Side-chain swaps in a nanobody against a bacterial HTH domain

The target, a bacterial DNA binding HTH domain-containing protein: MEDTRLSLREIASRAAAQAERDAIRLALHATRGNKSAAARLLSTDYKTLHLKVKQYGIPTGQFREY

The starting binder, a 124-residue nanobody: QVQLVESGGGLVQAGGSLRLSCAASERFSGFPILGWFRQAPGKEREFVAAILWSTGVADYADSVKGRFTISRDNNKNTISLQMNSLKPEDTAVYYCAAFSFDEYDSSRRITDHWGQGTQVTVSS

Predicted starting complex, target first:
């Protein structure tokens, strides 16, 4: 039971991290790299978004082309 | 490929209002973030508003805050842009946009989907 729960927990954690990374990437893309705007869209604050961008290694230079 | 079609553009005097609508050939629920962009003659296309389809949470460019409202309608499968207190500076072609991940690209690059645009002209 413990191994099954840990396995389910790990699957859920990986899925959540992937979804979060994707949501941040989309929000930054839609707001042309504006972290403050992306944070508002995702209902979080700038500091939290900034740290997650670093955590996930999301490149920010790609969004300045507009 | 999703097809997006804008409507509701036109000529309006300063201080007036317009409501733009965007319809899609596929369910918008398949696109987490949708938005409106605009391009004035001689300028780059710029962000106007975005909305999360799942929650309805929206954000706006500073230049339109308080005047423009983006909204969604699940039943009609549309997004809309209510534009109030229009100024000559709002004159542009307005584009509906949707963003998806390329399912055939292992890097999960984001693909932009744009409508043809609808002209908004605000006269003084």
């Amino acid at each position: 039971m413990e191994d099954t729960r840990l396995s389910l927990r790990e699957i859920a954690s990986r899925a959540a991290a992937q979804a979060e990374r994707d949501a941040i990437r989309l929000a930054l893309h839609a707001t042309r790299g504006n972290k403050s705007a992306a944070a508002r869209l995702l209902s979080t604050d700038y500091k939290t978004l900034h740290l997650k961008v670093k955590q996930y290694g999301i490149p920010t230079g790609q969004f300045r082309e507009y | 490929q999703v097809q997006l079609v804008e409507s509701g553009g036109g000529l309006v005097q300063a201080g007036g209002s317009l409501r733009l609508s965007c319809a899609a050939s596929e369910r918008f629920s398949g696109f987490p973030i949708l938005g409106w962009f605009r391009q004035a003659p001689g300028k780059e296309r710029e962000f106007v508003a975005a909305i999360l389809w799942s929650t309805g949470v929206a954000d706006y460019a500073d230049s339109v805050k308080g005047r423009f409202t983006i909204s969604r309608d699940n039943n009609k499968n549309t997004i809309s842009l209510q534009m109030n207190s229009l100024k000559p500076e709002d004159t542009a072609v307005y584009y509906c946009a949707a963003f998806s991940f390329d399912e055939y690209d292992s890097s999960r690059r984001i693909t932009d989907h744009w409508g043809q645009g609808t002209q908004v002209t605000v006269s003084s």

The site is mostly helical, with nonpolar L26, A27, A30, A37 and L41 among polar and charged residues such as D22, R25, H29, T31, R40 and a loop's R32. Numbering is sequential along each chain, without an antibody scheme. Every structure and outcome here is a computer prediction, not a measurement. Each design is compared with the parent sequence, the best so far.

What happens with L to I at position 52 and D to N at position 112? The binder's L52, in CDR2, rests on target L41, while D112, in CDR3, lies against target H29 and hydrogen-bonds to it.

Result: The pair is predicted to destabilize the complex. No reliable pose emerges, and this design cannot separate the two swaps.

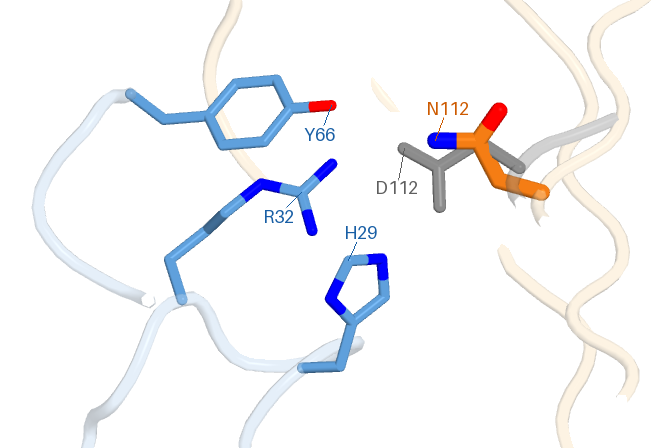
D to N at position 112, overlaid on the parent pose near H29, R32 and Y66, with the old side chain gray, the new orange and target residues blue. These views use one predicted model apiece and draw its polar contacts as dashes; the description keeps to bonds found in a majority of the models.

What about D to T at position 112 alone, changing that same partner of target H29?

Result: Threonine is predicted to destabilize the complex, and the pose is uncertain. Both replacements remove a carboxylate, which suggests that H29 prefers an acidic partner.

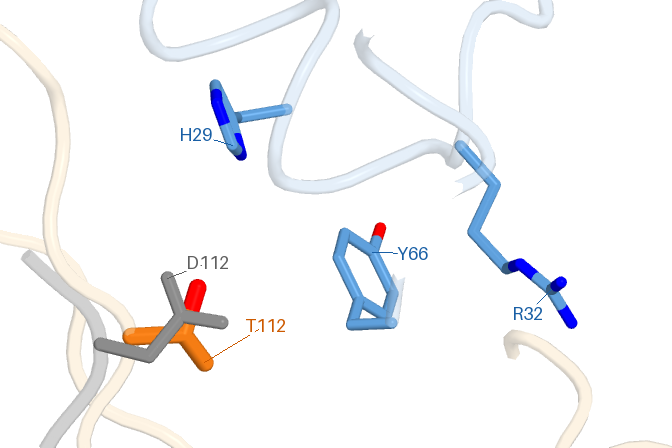
D to T at position 112, near target H29, R32 and Y66.

How do F to L at position 31 and F to L at position 101 fare together? F31, in CDR1, has no consistent target contact, and F101, in CDR3, lies against target D22 and L26.

Result: These swaps are predicted to stabilize the complex, and both enter the parent sequence. L31 grazes target L26, while L101 keeps only D22. Binder I33 gains target A30, and P32 loses L26. Smaller side chains may let the loops settle differently, but neither swap can be credited individually.

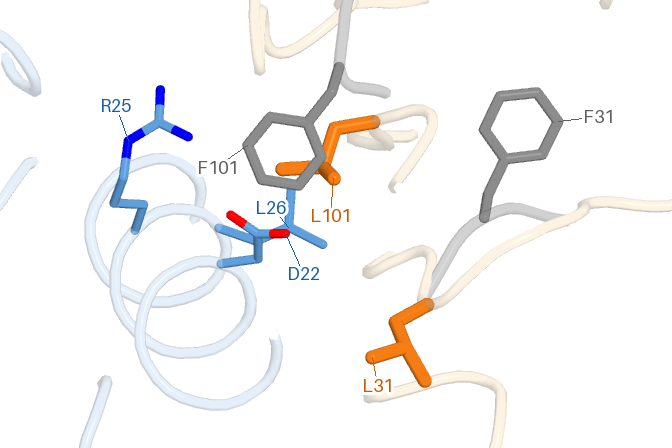
F to L at positions 31 and 101, near target D22, R25 and L26.

Does I to L at position 51 matter? This CDR2 residue only brushes target L41.

Result: Predicted stability is about the same, so I51 stays. Leucine is equally greasy and makes the same glancing contact.

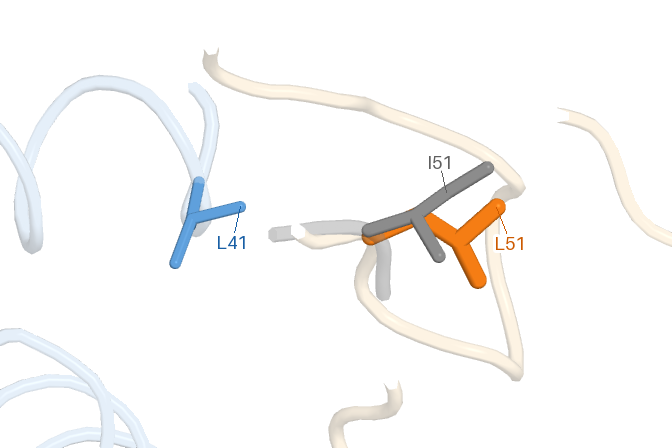
I to L at position 51, beside target L41.

What comes of D to Q at position 59 with F to Q at position 99? D59, in CDR2, touches target A37, R40 and L41 and forms a salt bridge with R40. F99, in CDR3, covers target H29, A30 and Y66.

Result: The pair is predicted to destabilize the complex greatly, leaving no dependable pose. Losing the aromatic cover over H29 and A30 could be costly, though either swap may be responsible.

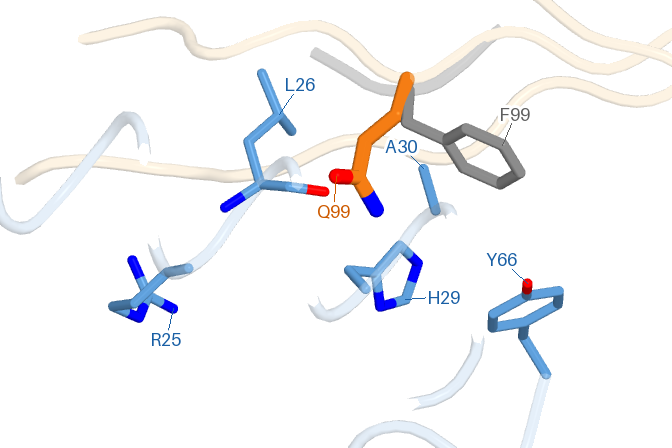
F to Q at position 99, overlaid on the parent pose near target R25, L26, H29, A30 and Y66.

What does A to G at position 50 do? The methyl group of this CDR2 alanine sits against target L41.

Result: Glycine is predicted to destabilize the complex severely, and the binder cannot be placed with confidence. Removing the methyl probably leaves a gap beside L41 and may loosen the binder's backbone.

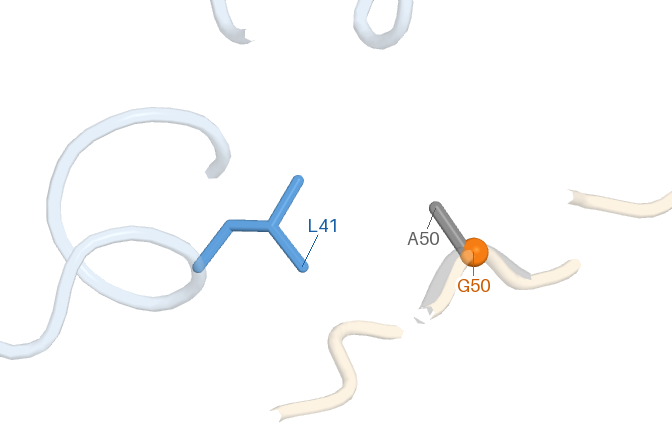
A to G at position 50, overlaid on the parent pose beside target L41.

How does L to I at position 52 behave by itself? In the current parent sequence, L52 only skims target L41.

Result: The predicted stability hardly moves, and L52 is retained. I52 sits more fully against L41, and binder F47 meets target T31. This tolerance points to position 112 as the likelier problem in the first design, although the parent sequence has since changed.

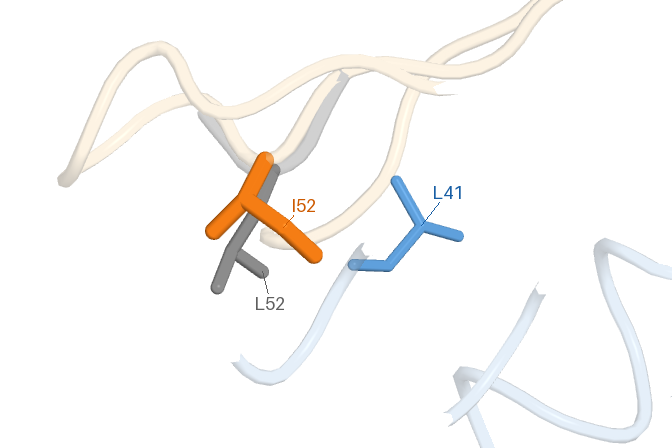
L to I at position 52, beside target L41.

What about D to A at position 59? The aspartate pairs its charge with target R40 and also touches A37 and L41.

Result: Alanine is predicted to stabilize the complex and joins the parent sequence. It touches all three residues without the salt bridge. Binder F47 gains target T31 and A37, W114 reaches R32, and K65 no longer sits near the like-charged R40, though contacts from F37 to Y66 and R45 to R32 disappear. A small nonpolar group may suit this patch better than a charge that must shed water.

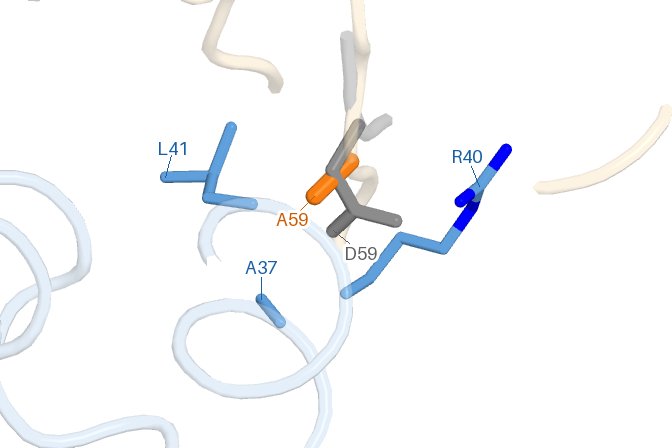
D to A at position 59, near target A37, R40 and L41.

What follows from I to D at position 110 with D to F at position 112? I110, in CDR3, nestles against target R25, L26 and H29, and D112 hydrogen-bonds to H29.

Result: A large destabilization is predicted, with no trustworthy pose. The design puts a charge beside nonpolar L26 and removes the acidic partner of H29, and either could hurt.

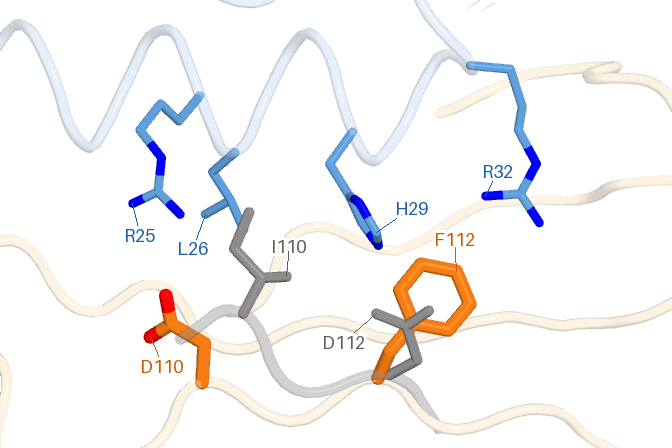
I to D at position 110 and D to F at position 112, overlaid on the parent pose near target R25, L26, H29 and R32.

How about S to T at position 100 with L to M at position 101? In CDR3, S100 grazes target L26 and L101 leans on D22.

Result: The complex is predicted to be about as stable, and neither swap is kept. Both contacts persist, as might be expected of similar side chains, while binder R108 loses its touch on target Q18.

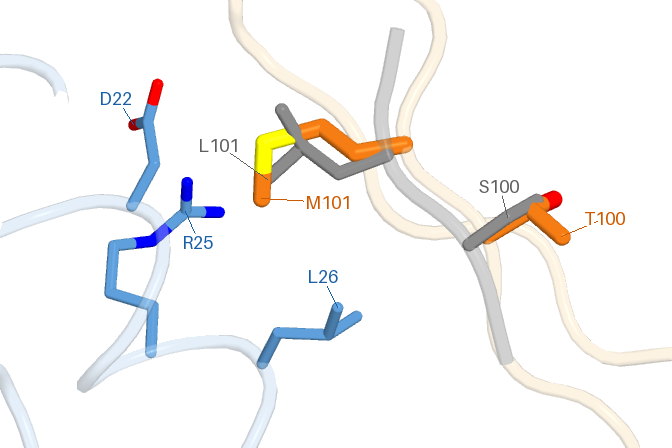
S to T at position 100 and L to M at position 101, near target D22, R25 and L26.

What is the effect of V to N at position 57? This CDR2 valine contacts target L41.

Result: No appreciable change is predicted, so V57 remains. Asparagine keeps the contact and hydrogen-bonds to the backbone of L41 and to target S43, while binder A59 loses R40. The new bonds may merely replace bonds to water.

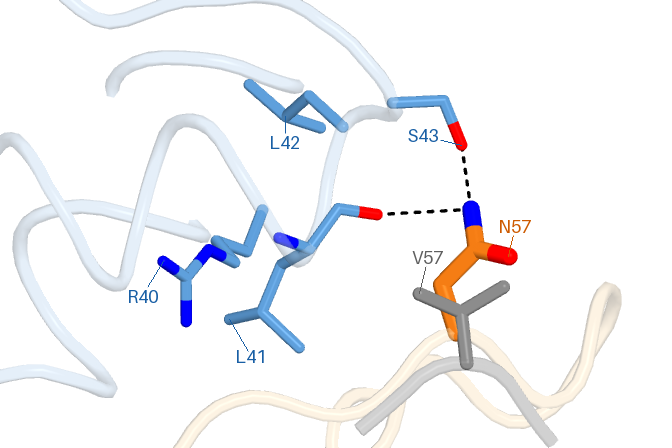
V to N at position 57, near target R40, L41, L42 and S43.

What happens with I to Y at position 33 and L to I at position 52? I33, in CDR1, sits among target L26, A27, A30 and L41, while L52 brushes L41.

Result: This combination is predicted to destabilize the complex sharply, and no firm pose is found. Since I52 alone made little difference earlier, tyrosine is the likelier cause, perhaps too bulky for that nonpolar hollow.

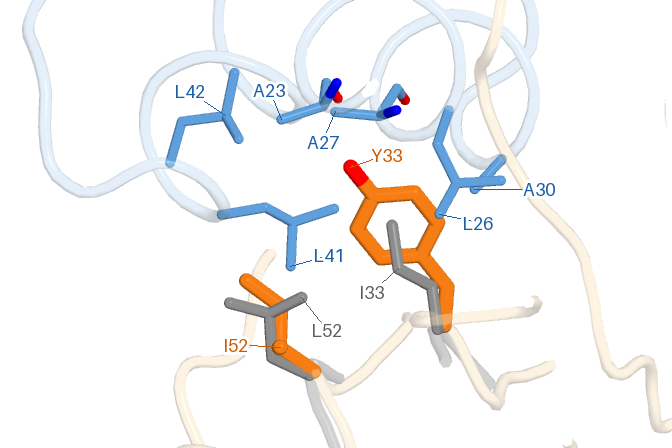
I to Y at position 33 and L to I at position 52, overlaid on the parent pose near target A23, L26, A27, A30, L41 and L42.

And S to P at position 100? The serine makes only light contact with target L26.

Result: Proline is predicted to destabilize the complex greatly, with the pose unresolved. So faint a contact does not explain this. Proline restricts the backbone and removes its amide hydrogen, which may distort CDR3.

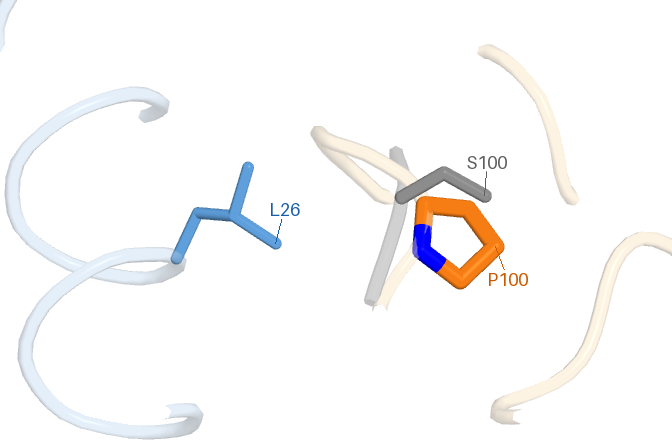
S to P at position 100, overlaid on the parent pose beside target L26.

What does L to A at position 101 do? The leucine rests against target D22.

Result: The swap is predicted to destabilize the complex. Alanine loses D22 and just skims L26, apparently too short to fill the space. On target R32, a backbone hydrogen bond from binder R45 returns and the W114 contact goes.

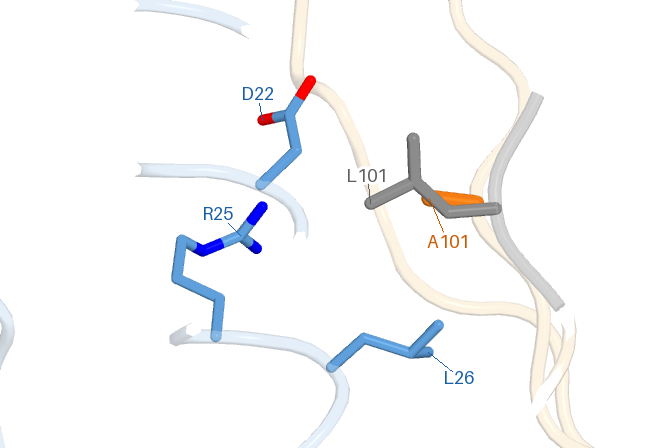
L to A at position 101, near target D22, R25 and L26.

What about L to Y at position 101, again replacing the leucine beside target D22?

Result: Predicted stability is essentially unchanged, and L101 stays. Tyrosine touches D22 and L26 and hydrogen-bonds to R25 and the backbone of D22. With leucine, methionine and tyrosine all comparable, sufficient bulk seems to count more than polar bonds.

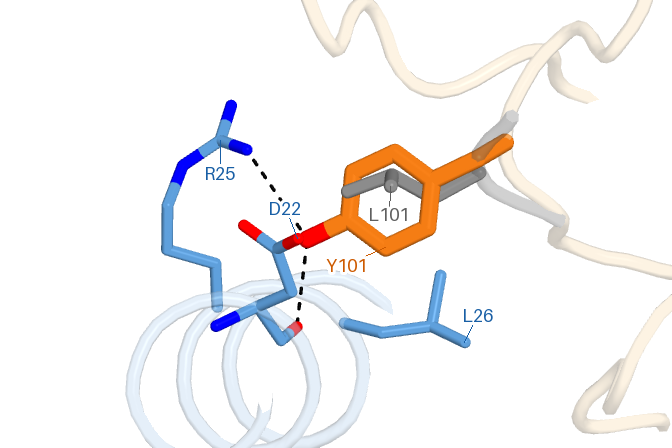
L to Y at position 101, near target D22, R25 and L26.

How does P to V at position 32 fare? This CDR1 proline has no lasting target contact in the parent sequence.

Result: Valine is predicted to stabilize the complex and is carried forward. It only grazes target L26, but neighboring binder L31 now lies against D22, A23 and L26. Removing the proline ring probably frees CDR1 to bring L31 onto the helix.

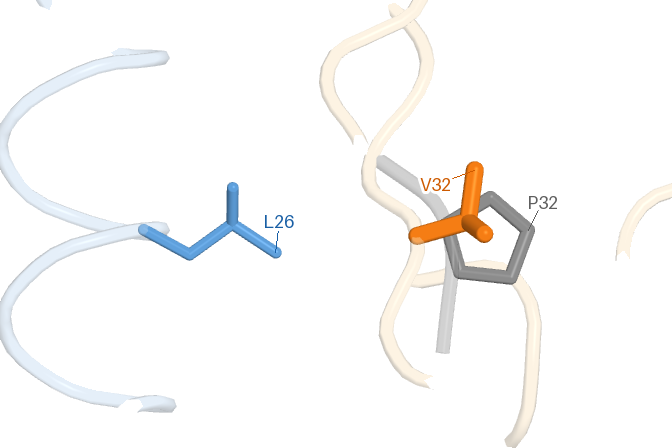
P to V at position 32, beside target L26.

What comes of L to P at position 52, where leucine lightly touches target L41?

Result: The prediction is about level with the parent sequence, which keeps L52. Proline settles against L41 as binder V57 loses it, so the changes may cancel.

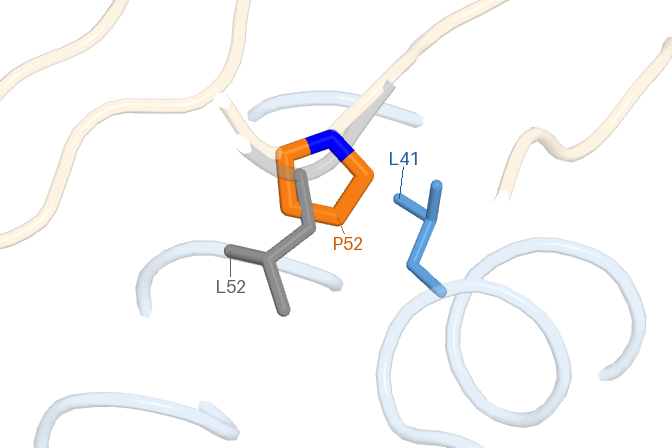
L to P at position 52, beside target L41.

The best design overall carries F to L at position 31, P to V at position 32, D to A at position 59 and F to L at position 101. Its complex is predicted to be far more stable than the starting one, with a confidently modelled interface.

Its sequence: QVQLVESGGGLVQAGGSLRLSCAASERFSGLVILGWFRQAPGKEREFVAAILWSTGVAAYADSVKGRFTISRDNNKNTISLQMNSLKPEDTAVYYCAAFSLDEYDSSRRITDHWGQGTQVTVSS

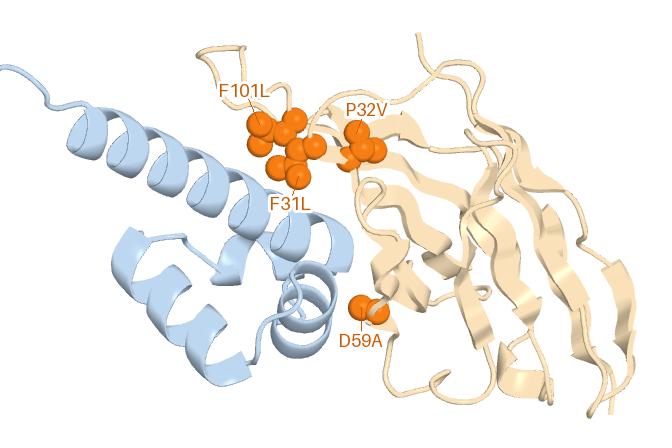
The final complex, with the target pale blue, the binder pale orange and side chains that differ from the start as orange spheres.

The predictions favor closely fitting nonpolar side chains over target L26, A27, A30, A37 and L41. On the binder, that means I33 in the middle, alanine at positions 50 and 59 beside L41, and valine at position 32 with L31 against the helix. F99 and I110 flank target H29, though they were only changed alongside other residues, and framework F37 and F47 meet target R32 and T31 respectively.

At the polar edge, the predictions favor aspartate at position 112 for target H29 and a sizable side chain at position 101 beside D22. Binder R108, never varied, forms a salt bridge with D22. Positions 51, 52 and 57 tolerate the swaps tried, and extra hydrogen bonds from positions 57 and 101 bring no predicted gain. The things to avoid are glycine at position 50, proline at 100, alanine at 101, loss of the acid at 112 and, probably, a bulky ring at 33.